# Designing a minibinder for a FLYWCH-type domain-containing protein

The target is a FLYWCH-type domain-containing protein from Obtectomera.

Target sequence: MEGLQIFSKSVIAALKKEFNDKLERLLSRKKSNSAYFISRSRYEDFITEINVIKSKYNKDFEDYKMLNNYDVIETNGRRKLVKPKDDSSSNVKFYVATDELFGVLHTMHILFNHANKDVMDSEIKTKYCNVSKEVIKLYLSCLKFMLSRNGERLLKLGDFTFTRRFSQGTRCNWVCYTHNEHGCQATAYTEHNDLLYANNEHNHPPTEFFV

Starting binder: DEEEEEEDNEEMKEILLETLDKMIEYLKEKGGSEQKAANLEDIREMVEEYELSIEELINIYDIVLAYLKDESDELAPFFEDQSEKAAKTYKKSQ

Predicted starting complex, target first:
């Protein structure tokens, strides 16, 4: 029974590690001056630079370019990098450093009912200015429990995907996603998102998974 | 000092847990927000069970505050007090 809890400390740590490993691969393909990906060190450098620029008596063209893209506010005793306010908008939008991405995505996912890609994008865009759909999809690809485009609940065990057959309270019965197509007998049971039992023997190769 | 860092971390955790408990209680008494209360209970469980750094804890605090702040004007004085405590604890840890 002890190995069946999915939301243990080790599960969250494994999810965080998988996300950050995938993010590192994504970042290796991006240019170092990307507007969407700000390392912790760049984030702190921008805060320092903006504060210096604000204190200048004479500002040059490059200073105004920086002020067009970045501002600094203080909230709860911490300095935060934000998008400069449009006078027609009362909403403050925050920049997120890459080392904060997992925490933001995971917390928002929980707070908005384990939201799918489109709901997450919609909610995140109201608060953050540099979290793209690409990063949201990356996070969702790490989940063991996810939603399909049609709102179906899915469970991922290794390379195979299961769909929910029925649930009773906090217990769920899962069958292979291609159960009807291949006569696949693979099944799983979860309680409180802990895996209680799995017959993960499939009569077909893994299929490509789309979210 | 490791002992002081652990104490600051525990203090931040307590501030966050107290804030979550107040939010959950408020939503349950008000009624009509059962899903939001359940979502906050899931965050509370994560905070209690998972070992989080002080940076992670205060980031979660900011997110949950924004999640409920606009619909809970009654809690504004409480949120101000908790935010002041969180800021002091964070500055002490630096």

All structures and binding outcomes here are computer predictions based on a modelled interface, and none is a measurement.

## The rim near target I110 and N113

What does the first trial, D42N/Y61D, do to the starting binder?

The pair is predicted to diminish binding sharply. In binder helix 2, D42 only grazes target I110 and H114, whereas N42 rests on I110. In helix 3, Y61 brushes target N76, and D61 finds no stable partner. These small changes explain little, and neither swap can be blamed alone. The starting design remains the current lead.

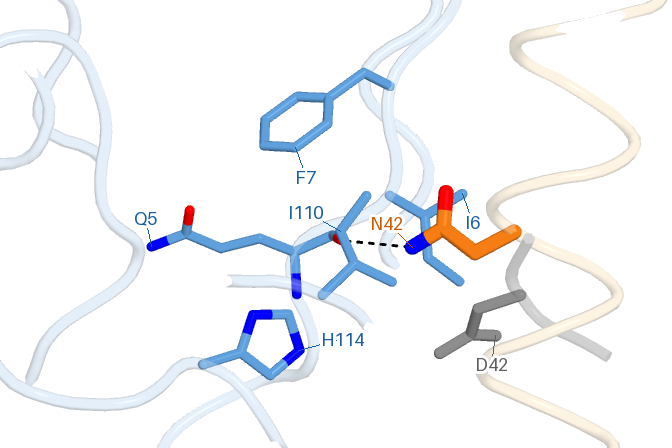
D42N is shown near target I110 and H114, with the old side chain gray, the new one orange and target residues blue. Each close-up shows one of several predicted models, with close polar atoms joined by dashes; the description keeps to bonds found in a majority of the models.

How does a shorter polar side chain fare in N39S?

It underperforms in silico. Binder N39, in helix 2, lies against target L111 and hydrogen-bonds to both its backbone and N113. Serine still touches L111 and bonds to the I110 backbone, but misses N113. The longer amide seems better able to span this site.

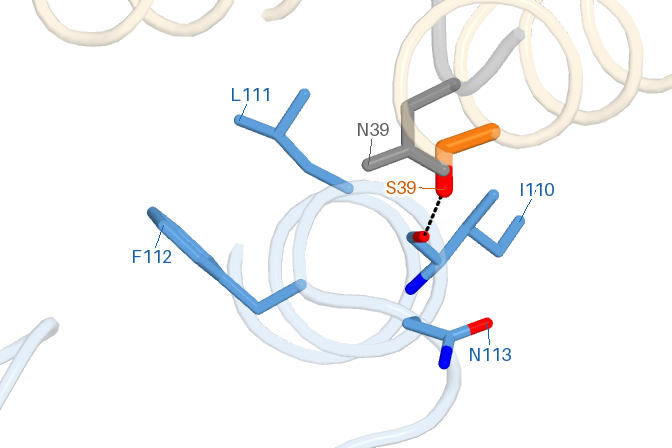
N39S is shown beside target I110, L111, F112 and N113.

## The binder's third helix

What comes of introducing an aromatic ring with L57Y?

The swap is expected to hurt. Neither residue makes lasting contact with the target, so the interface offers no direct explanation. An effect on the binder's own packing is possible.

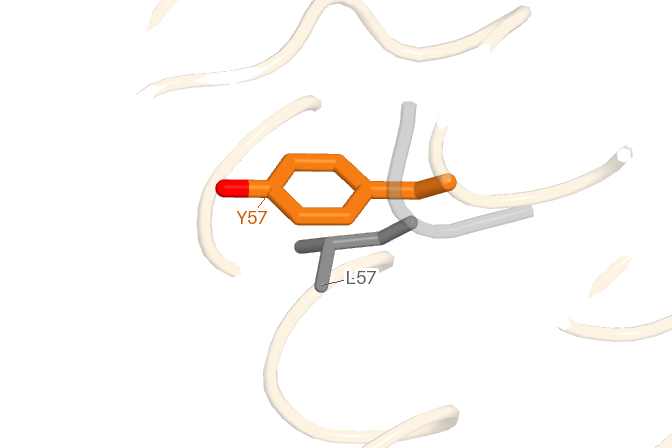
L57Y is shown with no target residue close enough to be drawn.

And what of removing a ring with Y67A?

This is computed to be strongly unfavorable. Binder Y67 leans on target L111 and F112 and hydrogen-bonds to the L111 backbone. Alanine hardly reaches L111, and binder N39 also loses its bond to target N113. The ring probably covers a nonpolar patch that a methyl group leaves open.

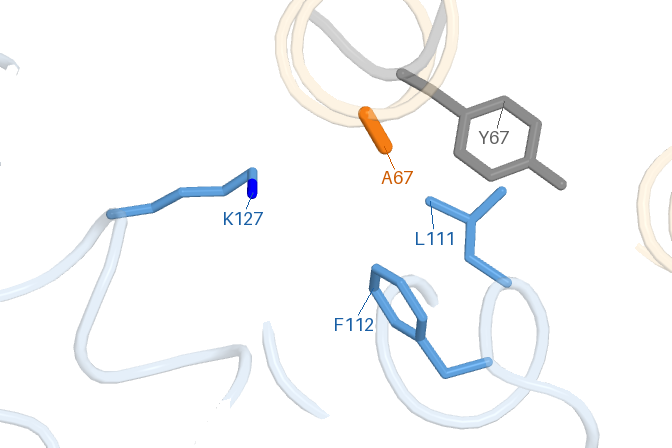
Y67A is shown with target L111, F112 and K127.

How do two conservative swaps, I58L/S83T, compare with the current lead?

Together they are predicted to diminish binding. Binder L58 sits against target R78, as I58 does. In helix 4, T83 touches target N76 without the hydrogen bond that S83 makes, and binder A87 slips off N76. The trial cannot separate the two swaps' effects.

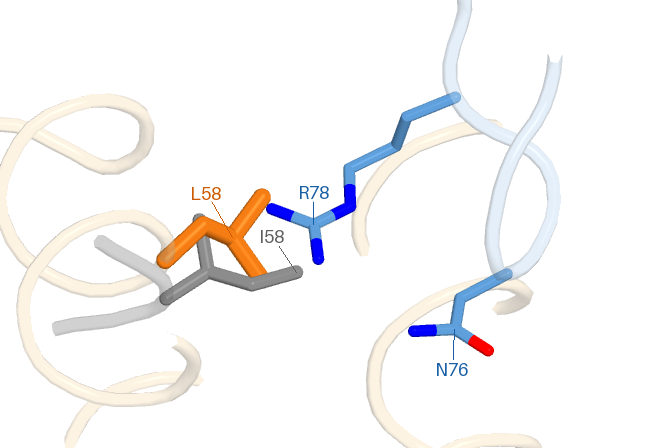
I58L is shown next to target N76 and R78.

## Polar side chains across the interface

What happens with Q35H, in binder helix 2?

The variant underperforms in silico by a wide margin. Q35 rests against target N113 and hydrogen-bonds to it, while histidine makes no sustained contact. A flexible amide may reach this target loop more easily than a ring does. Binder E55 also comes near target E100, pairing like charges.

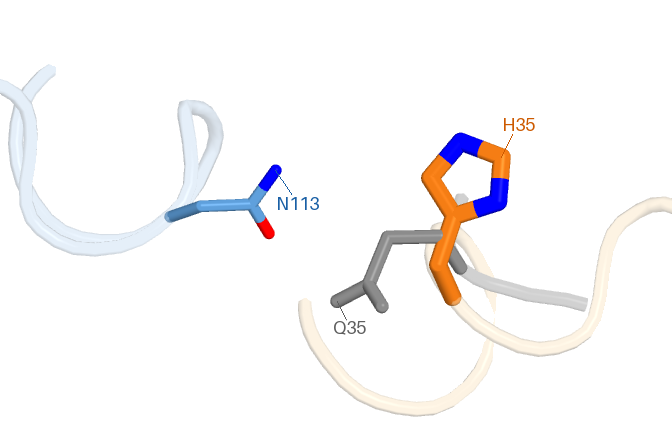
Q35H is shown near target N113.

What about a tyrosine there and a longer amide in helix 3, Q35Y/N59Q?

The combination is computed to be unfavorable. Like histidine, Y35 fails to engage target N113. Binder N59 hydrogen-bonds to target R78 and E100, whereas Q59 bonds to the E100 backbone and lies over G103. The result fits a poor match for rings at position 35, though N59Q may also contribute.

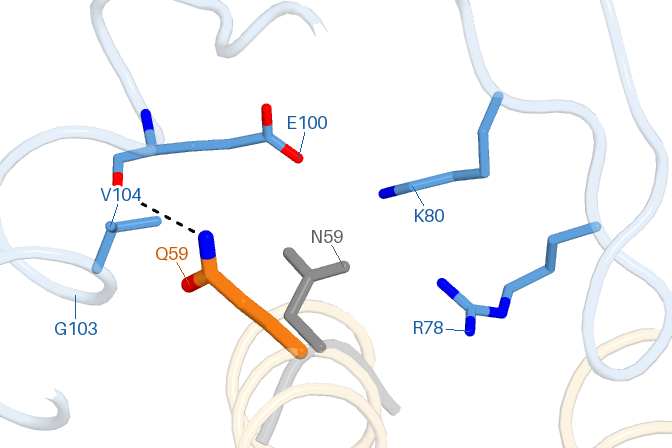
N59Q is shown among target R78, K80, E100, G103 and V104.

What follows from the charge reversal and leucine of E49R/I60L?

Predicted binding is essentially unchanged, so the current lead stays. Binder E49, in helix 2, skims target K9, while R49 forms a salt bridge with target D194 and bonds to the H192 backbone. In helix 3, L60 settles more closely on target T107. However, binder N39 and Y67 lose their hydrogen bonds to target N113 and L111, respectively, which may offset the gains.

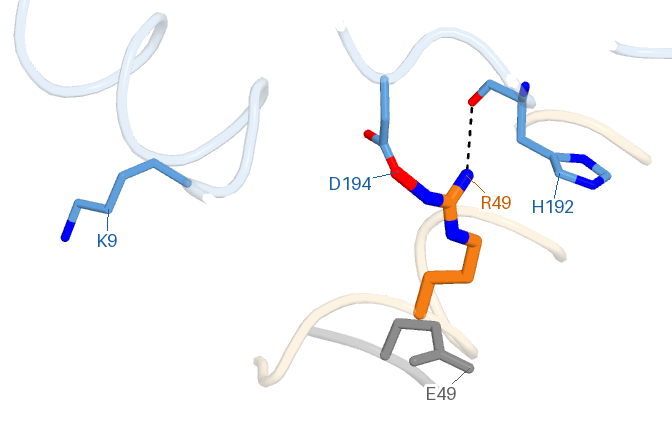
E49R is shown with target K9, H192 and D194.

How does helix 3 respond to D62G/Y67H?

This pair is expected to hurt badly. Binder D62 forms salt bridges with target R78 and K80 and a hydrogen bond with N76. Glycine offers none of these and also tends to destabilize helices. H67 still meets target F112 but lets go of L111. Both losses are plausible causes, and their shares are unknown.

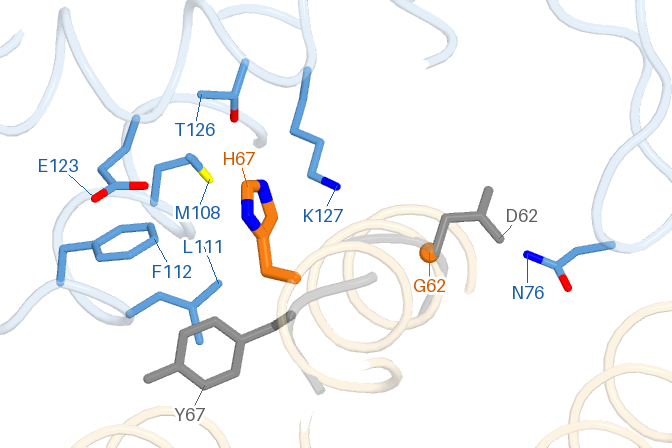
D62G and Y67H are shown with target residues including N76, L111 and F112.

## The patches around target I12, I110 and N76

What is the effect of I43E/Y50W?

It is computed to be highly unfavorable. Binder I43, in helix 2, nestles against target T107, I110 and L111, but glutamate retains only I110 and brings a charge to a largely nonpolar surface. In the following loop, Y50 covers target K9, I12 and A13, while the larger tryptophan holds only I12. Either mismatch could be responsible.

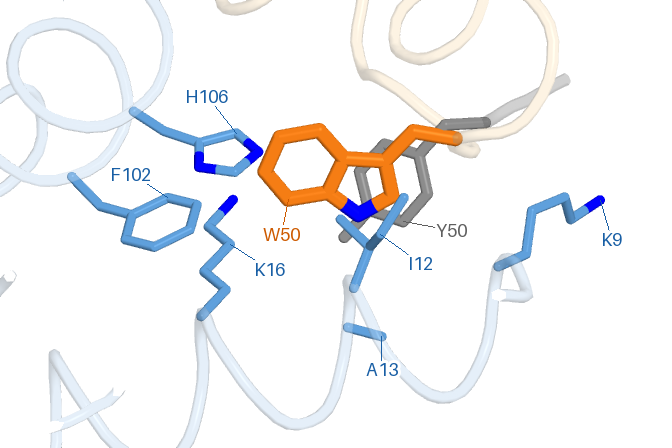
Y50W is shown facing target K9, I12, A13, K16, F102 and H106.

How do two branched, nonpolar residues fare in Y50I/S83V?

They are predicted to boost binding, and this design becomes the current lead. Binder I50 gives up target K9 but fits against I12, A13, K16 and F102, and nearby M46 picks up target H106. V83 touches target N76 in place of serine's hydrogen bond. A compact side chain may seat the loop better, although neither swap is tested alone. The gain comes despite binder N59 and D62 losing hydrogen bonds to target R78 and N76, respectively.

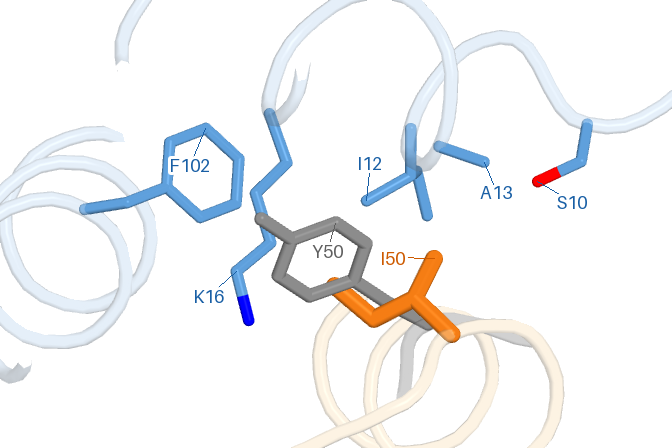
Y50I is shown near target I12, A13, K16 and F102, with the old binder overlaid on the new pose.

What does A87I/K91H do in binder helix 4?

It underperforms the current lead in silico. I87 presses on target N76, which alanine scarcely meets, and H91 keeps lysine's contact with target G77 while bonding to its backbone. Elsewhere, binder E45, N59 and I60 lose contacts with target I12, E100 and G103, respectively. The local gains may come at the expense of the wider fit.

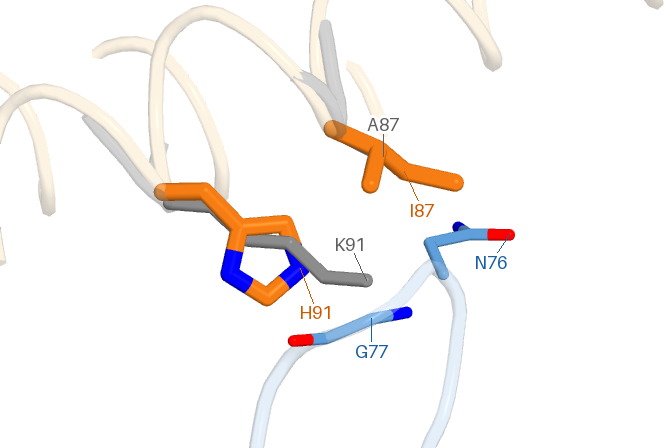
A87I and K91H are shown beside target N76 and G77.

How does helix 2 take I43V/E49Q?

The pair is computed to be roughly neutral and is not carried forward. Binder V43 loses target T107 but keeps I110 and L111, and Q49 has only glancing contact with target K9 and I12. A slightly smaller nonpolar residue appears tolerable at position 43, at least in this pairing.

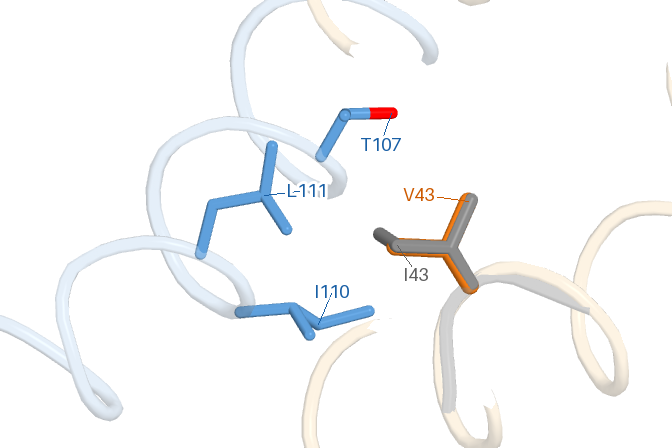
I43V is shown against target T107, I110 and L111, with the old binder overlaid on the new pose.

What results from a loop proline and a helix 4 serine, I50P/A87S?

The two are expected to hurt. Binder P50 has no steady hold on the target, giving up isoleucine's contacts with I12, A13, K16 and F102. S87 adds a hydrogen bond to the backbone of target N76. The vacated patch is the likelier cause, though the swaps are not separated.

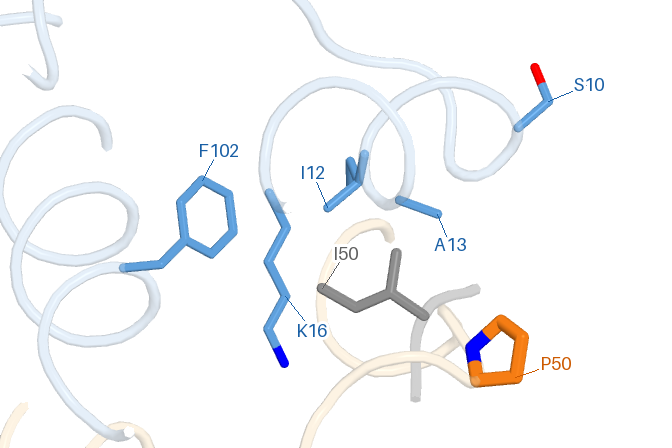
I50P is shown opposite target I12, A13, K16 and F102.

## Where helices 2 and 3 meet the target

How does N39S behave on the current lead, which carries I50 and V83?

Here it is predicted to diminish binding steeply. Binder N39 now lies on target I110 and L111, bonding to the I110 backbone and to N113. Serine preserves only the backbone bond. Its poor showing in both settings suggests that asparagine's extra reach matters.

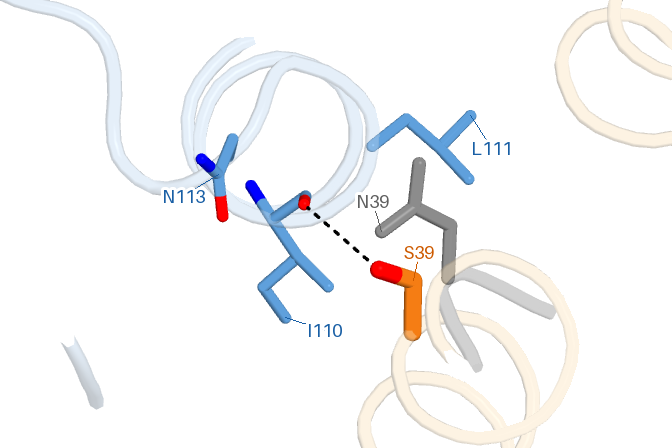
N39S is shown with target I110, L111 and N113.

What does trimming a methylene group with I58V do?

It outperforms in silico and becomes the current lead. Binder V58 still rests on target R78, while binder D62 regains its hydrogen bond to target N76 and E55 forms a salt bridge with target R40. Binder K91 loses touch with target G77. The smaller side chain may let helix 3 settle more comfortably.

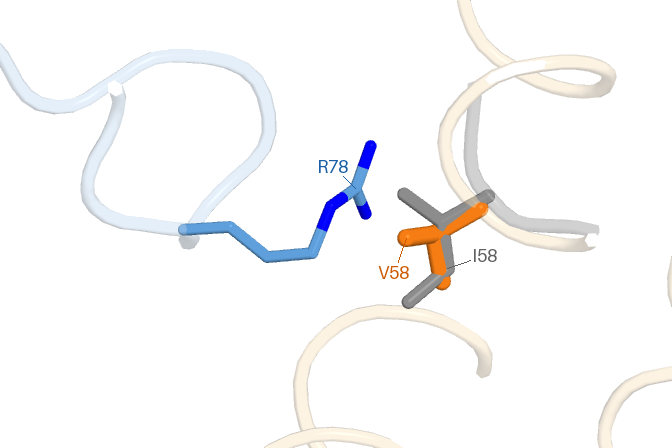
I58V is shown against target R78.

What happens with a polar loop residue and a longer acid, I50N/D62E?

This is expected to hurt considerably. Binder N50 keeps target I12 but loses A13, placing an amide on a nonpolar patch. E62 forms salt bridges with target R78 and K80 but drops the bond to N76, and binder E55 parts from target R40. The added salt bridge does not rescue the pair, and either swap could be at fault.

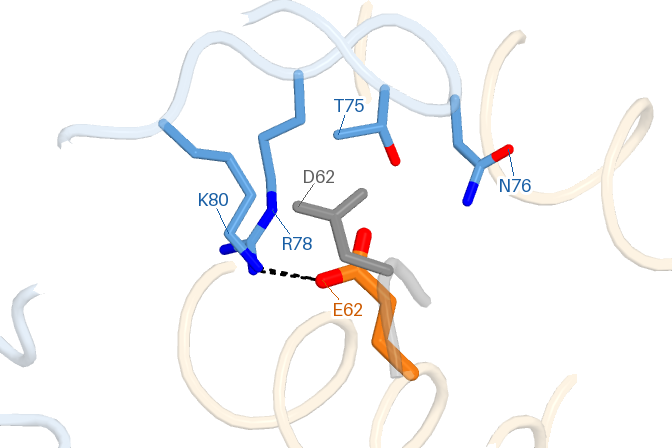
D62E is shown among target T75, N76, R78 and K80.

How does D42E/Y61F compare with the current lead?

It is computed to be favorable, and both swaps are kept. Binder E42 stays against target I110 and adds a hydrogen bond to H114, plausibly thanks to its greater length. F61 lightly brushes target R78, where tyrosine has no lasting contact. The pair gains even though binder E55 loses its salt bridge to target R40, but neither swap can claim sole credit.

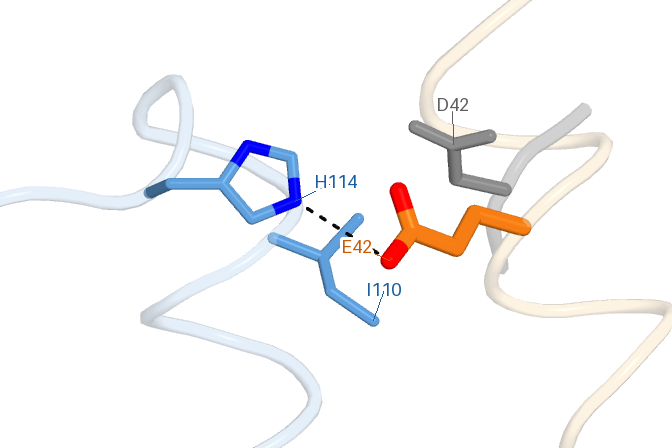
D42E is shown with target I110 and H114.

## What the target wants from a binder

The best design carries D42E/Y50I/I58V/Y61F/S83V. It far outperforms the start in silico, and its interface is predicted with confidence.

Final binder: DEEEEEEDNEEMKEILLETLDKMIEYLKEKGGSEQKAANLEEIREMVEEIELSIEELVNIFDIVLAYLKDESDELAPFFEDQVEKAAKTYKKSQ

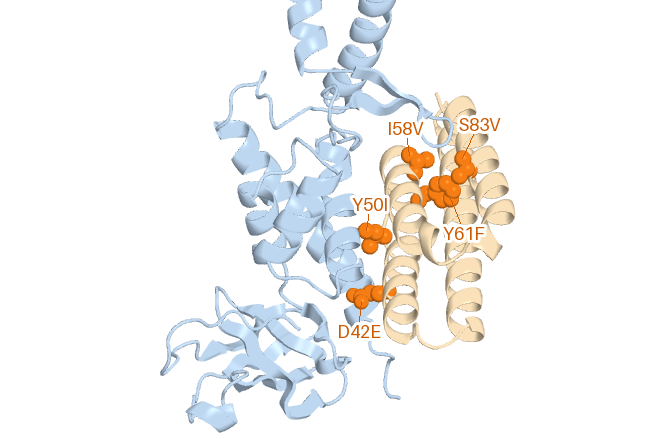
The final complex is shown with the target pale blue, the binder pale orange and the side chains that differ from the start as orange spheres.

The predictions favor nonpolar cover for the target helix bearing V104, T107, I110 and L111, supplied by a branched residue at binder position 43, isoleucine at 63 and tyrosine at 67. At the rim, they favor binder N39 bridging the target I110 backbone and N113. Binder E42 reaching target H114 also features, with support only from a paired trial.

Against target I12 and A13, the favored design places binder M46 and a compact, hydrophobic I50. Around target N76 and R78, it uses aspartate at binder position 62, with small nonpolar V58 and V83 alongside. Of the retained swaps, only I58V is shown by itself to improve predicted binding.

The predictions argue against serine at binder position 39, histidine at 35, tyrosine at 57 and alanine at 67. Paired trials also caution against a charge at 43, tryptophan, proline or asparagine at 50, and glycine or glutamate at 62. An extra hydrogen bond or salt bridge is not enough on its own, since several variants gain one and still underperform in silico.